The target was an F5/8 type C domain-containing protein from Metazoa.

Target sequence: MFDLALLSAGACIAEVTSSDVNYPPENIIDGTNETFWTTTGLYPQHFIISFTSPVLIQTVEIKCVNVKGLLVDRSVQNVPEDFERIQKRVLDHVEGQQQTEEFQLADDTTAQHLKFTITSGHDHFAAVYRVHVNGRAVHQSM

Starting minibinder sequence: GGEIDLEYAKETYKKLKKKAENIENMSEEEIRELLDEVEKLYKELIEEYGGSEELIELVYEIIKKLKIFFIVNLVLKNQ

This is the structural model for those sequences.
Amino acid sequence: MFDLALLSAGACIAEVTSSDVNYPPENIIDGTNETFWTTTGLYPQHFIISFTSPVLIQTVEIKCVNVKGLLVDRSVQNVPEDFERIQKRVLDHVEGQQQTEEFQLADDTTAQHLKFTITSGHDHFAAVYRVHVNGRAVHQSM
Amino acid sequence: GGEIDLEYAKETYKKLKKKAENIENMSEEEIRELLDEVEKLYKELIEEYGGSEELIELVYEIIKKLKIFFIVNLVLKNQ
């Protein structure tokens, strides 16, 4: 299993609803916990991670701040459309600390796109430091 | 009803922008209160005039400034 949500692995941010030039959404998938993307618009806000090909996902982990409502959706289409809900969480506020949430997904969870929607927050803004997607490419195992 | 007048919105914007220029002297609670006011104005403008009105972009710039300042102070200070 490998982290599939990396710029170096060919993943990209296909869409984001708000951004600041100093804290762009690519910071979510740059492989470090030191950089972040931050919401600058009103909730809900989302970003979409797209992989180079369909992947089979085992786990997803998100490191963030001030996130309360979180939805995770997947799409198997060639374009980031036709999303299906796979996770819904309400994250607790931890004063002075980052939030970490890990999802163990069903064995047959495939995707080419993952959409993360922050529906609400513990403050007027939220930040996402890292998304970690452990899995494998579907067609490479042939 | 719930219709916001554009001249009233412009005057409110000027007031909020002036408050935001003093951000370095504001407490966390004062910044949150200002964000509540600016986000309310932004929401009302979007509802009445849609996303293409020039004032909406100006109000959004205040929101962005306040949020980035707050993030830097909240996140970096707790490092």

All structures and outcomes here came from computational prediction, and none were measured.

## Variant 1: L74W

Binder L74, on helix 3, only grazed the target's F125. Replacing it with tryptophan was predicted to improve binding greatly. W74 reached the target's V65, G96 and Q97, so the large indole ring probably covered surface that leucine was too small to use. This variant became the working design.

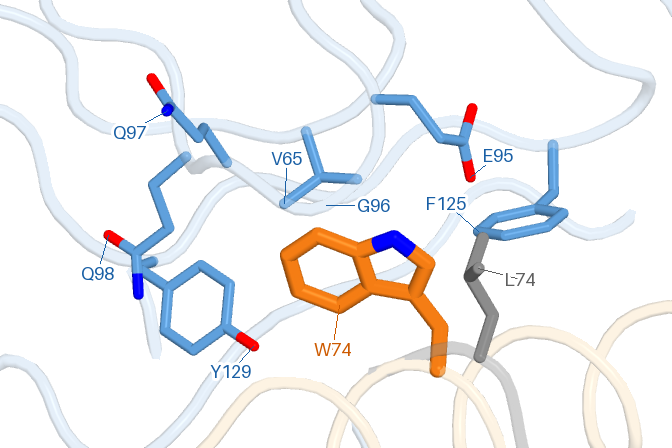
L74W near target V65, G96, Q97 and F125, with the old side chain in gray, the new one in orange and target residues in blue. Dashes in these pictures mark polar contacts in a single prediction; the text follows the consensus of the predictions, so the two can differ.

## Variant 2: I63H

Also on helix 3, binder I63 made only light contact with target T40 and L42. The histidine variant was a poorer predicted binder and was set aside. H63 touched the same residues just as lightly. Nearby, binder E39 gained a hydrogen bond to target H124, while binder R32 lost contact with it. These changes did not clearly explain the result.

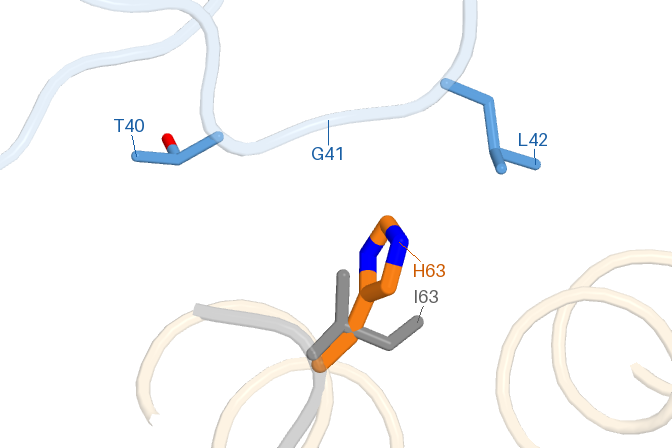
I63H beside target T40, G41 and L42.

## Variant 3: Y42E and K43R

On the binder's helix 2, Y42 rested against the target's L42, and K43 had no consistent partner. Editing the pair was computed to be favorable, and both edits entered the working design.

E42 still lay against the target leucine, and R43 brushed it. Binder E39 gained a hydrogen bond to target H124, and binder K64 gained one to the backbone of target S19, though some packing was lost elsewhere. Glutamate and arginine can both lay their methylene groups on a hydrophobic residue while keeping their charges in water. That may have helped, but neither edit was tested alone.

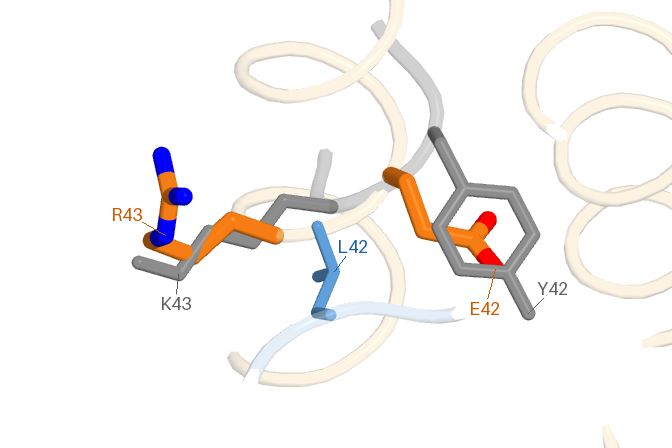
Y42E and K43R around the target's L42.

## Variant 4: E39I and E42D

Binder E39 and E42 both leaned on target L42, and E39 also hydrogen-bonded to target H124. With both edited, the variant was expected to be a much weaker binder and was dropped.

I39 kept the leucine contact but could not make the hydrogen bond, and the shorter D42 hardly reached the leucine. The binder shifted, losing the hydrogen bonds from its Y60 to target T40 and from its K64 to target S19. The length and polar tips of the glutamates may have helped hold it in register.

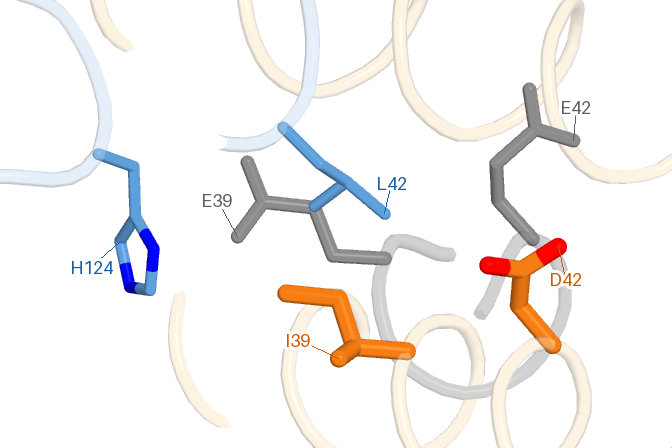
E39I and E42D with target L42 and H124.

## Variant 5: E39V and E42I

The same binder glutamates, which lay against target L42 with E39 also bonded to target H124, became valine and isoleucine. This was predicted to impair binding severely, and the working design stayed as it was. The binder could not be placed reliably, so there were no new contacts to interpret. Losing the hydrogen bond was one possible cause, and putting two beta-branched residues into a helix was another.

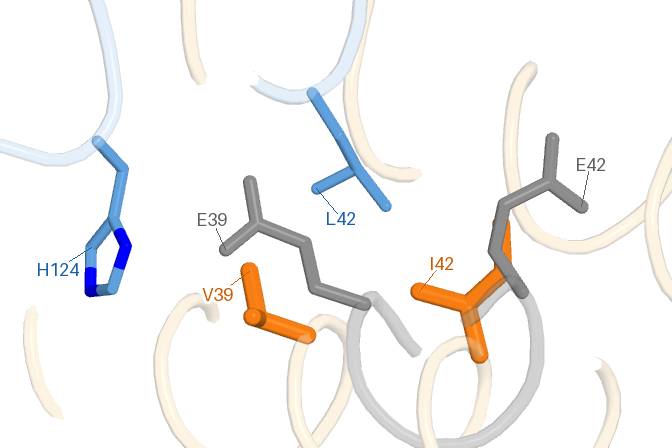
E39V and E42I shown with target L42 and H124.

## Variant 6: K67R

From helix 3, binder K67 lay against target T40 and H124 and hydrogen-bonded to the backbone of G41 and H124. Arginine there was computed to be highly unfavorable and was not kept.

R67 looked well connected, keeping those hydrogen bonds and adding one to the backbone of target T40. However, binder I71 lost target Y23, and binder W74 lost target F36 and F125. The bulkier guanidinium group may have gained its polar contacts at the expense of more valuable hydrophobic packing farther along the helix.

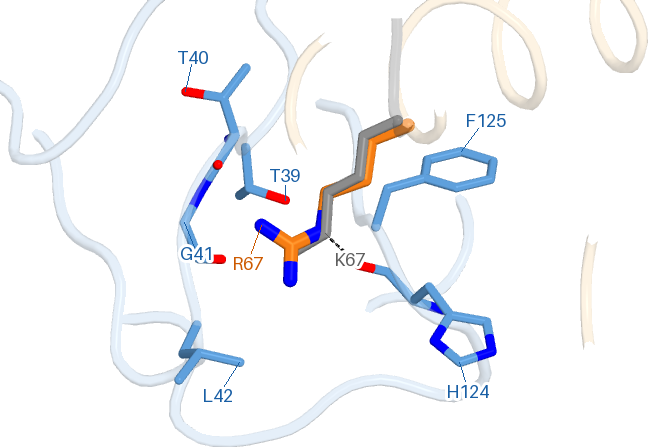
K67R among target T40, G41, H124 and F125.

## Variant 7: Y60D

Binder Y60, on helix 3, hydrogen-bonded to target T40 and covered both T40 and G41. The aspartate variant was a far poorer predicted binder, so tyrosine stayed. D60 made only a glancing contact with the threonine. Aspartate can accept hydrogen bonds, but it was probably too short to make one here, and it had no ring to lay over the loop.

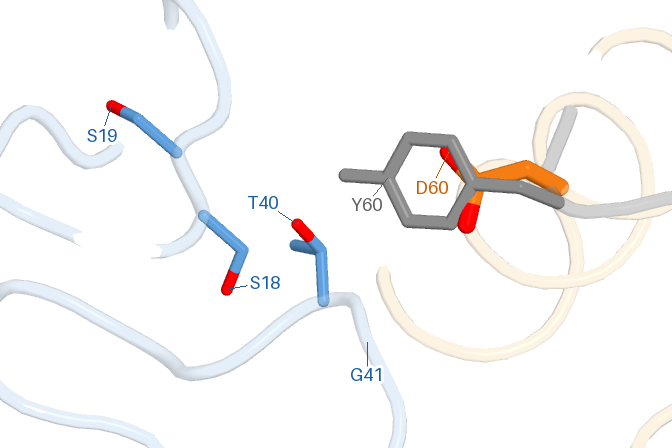
Y60D near target S18, S19, T40 and G41.

## Variant 8: D36W and Y60I

Binder D36, on helix 2, hydrogen-bonded to target H124, while binder Y60 bonded to target T40 and rested on T40 and G41. Changing both was predicted to impair binding substantially, and neither edit was retained.

W36 merely skimmed the histidine, I60 had no lasting contact with the target, and binder W74 lost target F36. Either edit could have been responsible, though the result agreed with Y60D in suggesting that position 60 needed tyrosine's reach.

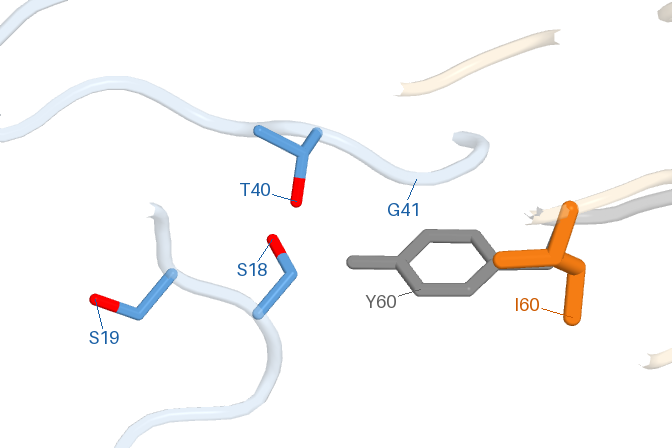
Y60I near target S18, S19, T40 and G41.

## Variant 9: E42D and R43G

Binder E42 sat against target L42, which binder R43 touched only lightly. Shortening both gave what was expected to be a much weaker binder, and it was discarded.

D42 still met the leucine, G43 made no regular contact, and binder W74 lost target F36. These changes seemed small for so large an effect. Glycine and aspartate both favor helices less than the residues they replaced, so a less stable helix 2 may have contributed.

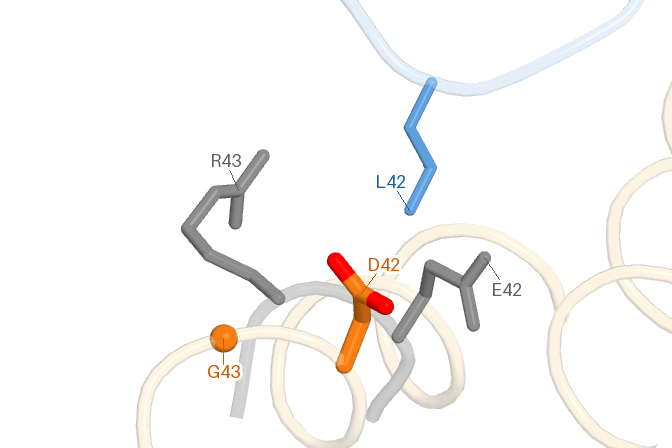
E42D and R43G by target L42, with the old binder laid onto the new pose.

## Variant 10: K64V and I68S

On helix 3, binder K64 formed a salt bridge with target D20, hydrogen-bonded to the S19 backbone and touched T40. Binder I68 nestled against target D20 and Y23. The double edit was computed to be strongly unfavorable and went no further.

V64 kept only a faint contact with target T40. S68 made a hydrogen bond to target D20 but no longer met Y23. That bond probably could not repay the loss of both a charge pair and hydrophobic cover for the tyrosine ring.

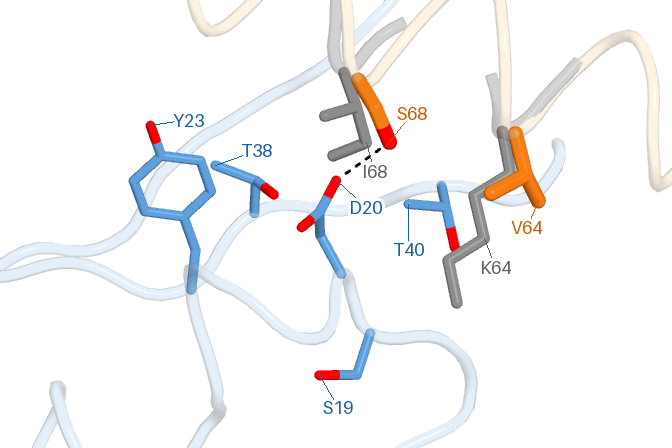
K64V and I68S facing target S19, D20, Y23 and T40.

## Variant 11: I71R and V75W

Binder I71, on helix 3, fitted among target Y23, F36, T38 and F125, and binder V75 touched F36 one turn later. With arginine and tryptophan in their places, the variant was a far poorer predicted binder and was rejected. No trustworthy binding arrangement emerged. A charge in this largely aromatic patch, crowding from the larger side chains, or both could have been the cause.

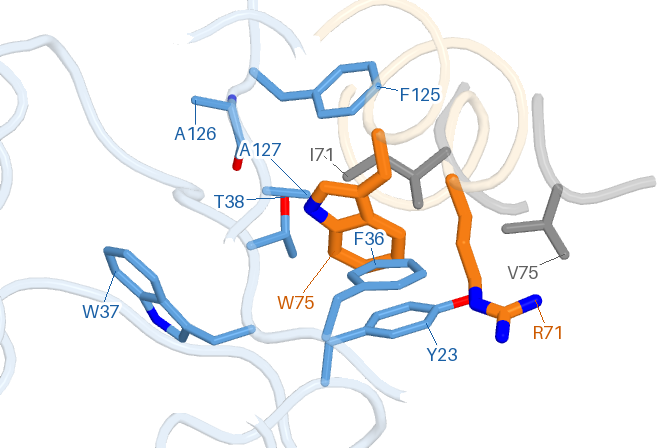
I71R and V75W near target Y23, F36, T38 and F125, with the variant laid onto the earlier design's pose.

## Variant 12: I71Y

Here binder I71 was edited alone, in its niche among target Y23, F36, T38 and F125. Tyrosine was predicted to impair binding sharply, leaving the working design unchanged.

The binder adopted a different pose, in which Y71 contacted target V65 and F125 and hydrogen-bonded to N66. The ring was probably too large for the original site, even though that site was itself lined with aromatic residues.

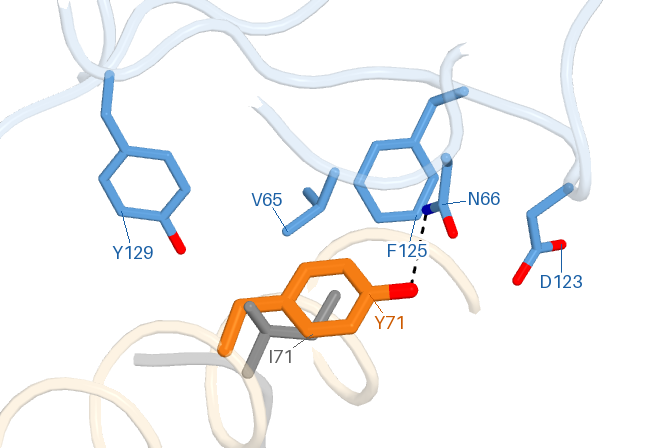
I71Y near target V65, N66 and F125, with the old binder laid onto the new pose.

## Variant 13: L35Q and D36T

These neighbors on the binder's helix 2 both engaged target H124, L35 through packing and D36 through a hydrogen bond. The edited design was expected to be a weaker binder and was not carried forward.

It docked differently, with Q35 just brushing target E95 and T36 lacking a stable partner. Together, the original residues may have anchored this part of the helix on the histidine.

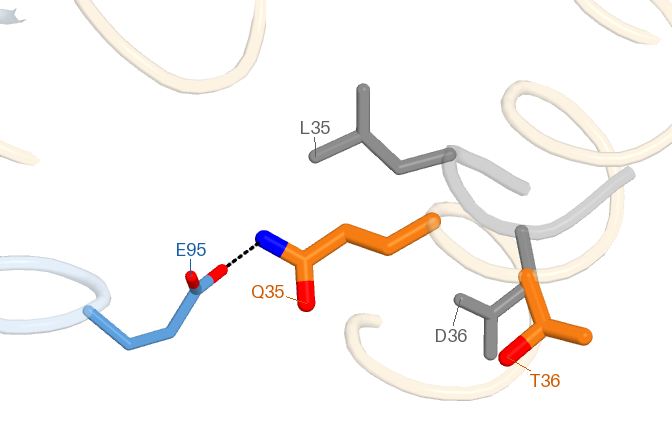
L35Q and D36T with target E95, the old binder laid onto the new pose.

## Variant 14: K67I and I71V

Binder K67 touched target T40 and H124 and bonded to the backbone of G41 and H124, while binder I71 sat among target Y23, F36, T38 and F125. This pair of edits was predicted to improve binding, and both joined the working design.

I67 gave up the hydrogen bonds but lay against target T40, H124 and F125. V71 kept all of isoleucine's partners. Compact nonpolar side chains may have let helix 3 settle snugly without burying a charge, which would also fit the results for K67R and I71Y. The two edits' contributions could not be separated.

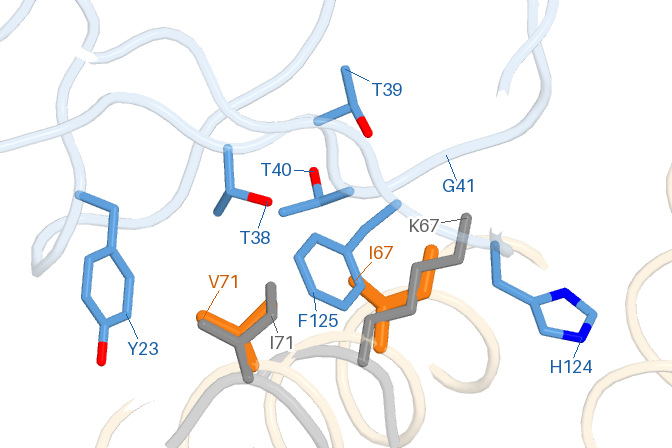
K67I and I71V against target Y23, T38, T40, H124 and F125.

## Variant 15: L35Q

Binder L35, which rested on target H124, was now changed to glutamine by itself. The edit was computed to be very unfavorable, and leucine was retained.

Q35 still touched the histidine, but binder D36 lost its hydrogen bond to it and binder E39 no longer pressed against it. The bond from binder Y60 to target T40 also disappeared, despite some added packing from helix 3. Leucine probably helped seat helix 2 so that its polar neighbors lined up with their partner.

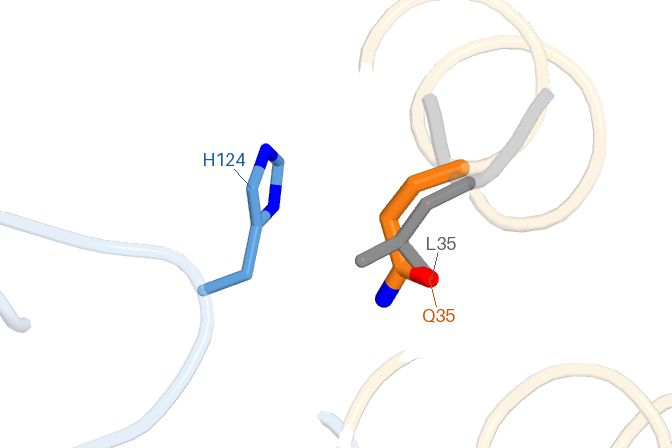
L35Q beside target H124.

## Variant 16: I62L and I63H

On helix 3, binder I62 had no persistent target contact, and I63 skimmed target T40 and G41. Editing both was predicted to leave binding about the same, so the working design was kept.

L62 stayed out of the interface, while H63 settled against target G41 and L42. Binder Y60 lost its hydrogen bond to target T40 and its contact with G41, perhaps cancelling that gain. I63H alone had been unfavorable in an earlier background, so its effect seemed to depend on the surrounding residues.

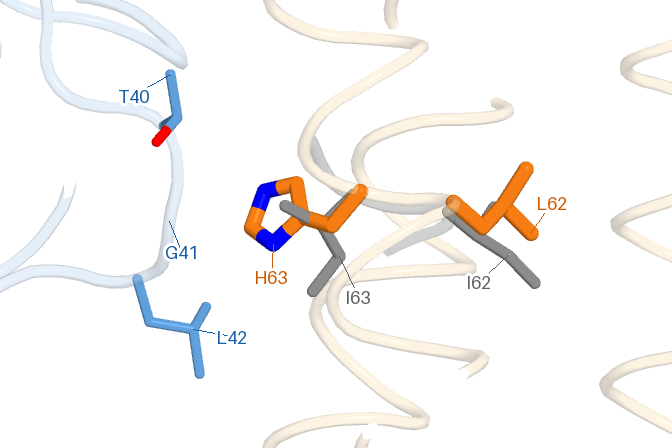
I62L and I63H near target T40, G41 and L42.

## The final design and what the target wanted

The best design was variant 14, carrying Y42E, K43R, K67I, I71V and L74W. It was a far better predicted binder than the starting sequence, and its interface was modelled with confidence.

Final sequence: GGEIDLEYAKETYKKLKKKAENIENMSEEEIRELLDEVEKLERELIEEYGGSEELIELVYEIIKKLIIFFVVNWVLKNQ

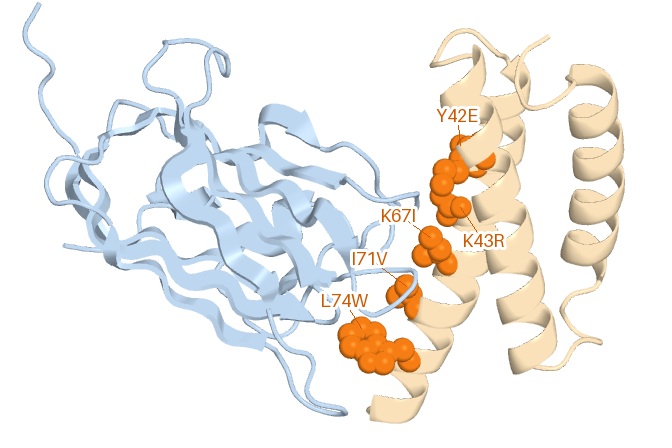
The final complex, with the target in pale blue, the binder in pale orange and the side chains that differ from the start as orange spheres.

The predictions favored a hydrophobic face on helix 3, sized to fit the target's aromatic patch. Compact aliphatic residues suited binder positions 67 and 71, with I68, F70 and V75 completing the cover over target Y23, F36 and F125. Position 74 had room for bulk: tryptophan gave a large predicted gain by itself and ended up against target F36, V65, F125 and Y129. At the other end of this face, the predictions favored the reach of binder Y60 toward target T40 and, less certainly, K64 toward target S19 and D20.

On helix 2, they favored nonpolar L35 against target H124, supported by hydrogen bonds from binder D36 and E39, with binder R32 forming a salt bridge to target D123. Long, charged, helix-friendly side chains at binder positions 42 and 43 suited the target's L42. The evidence for positions 36, 39, 42 and 43 came only from paired edits.

The predictions argued against arginine at binder position 67, large residues at 71, glutamine at 35, shorter side chains at 60, and short or beta-branched replacements for E39 and E42. Extra hydrogen bonds were not enough to improve predicted binding when they came with a loss of packing on the aromatic patch.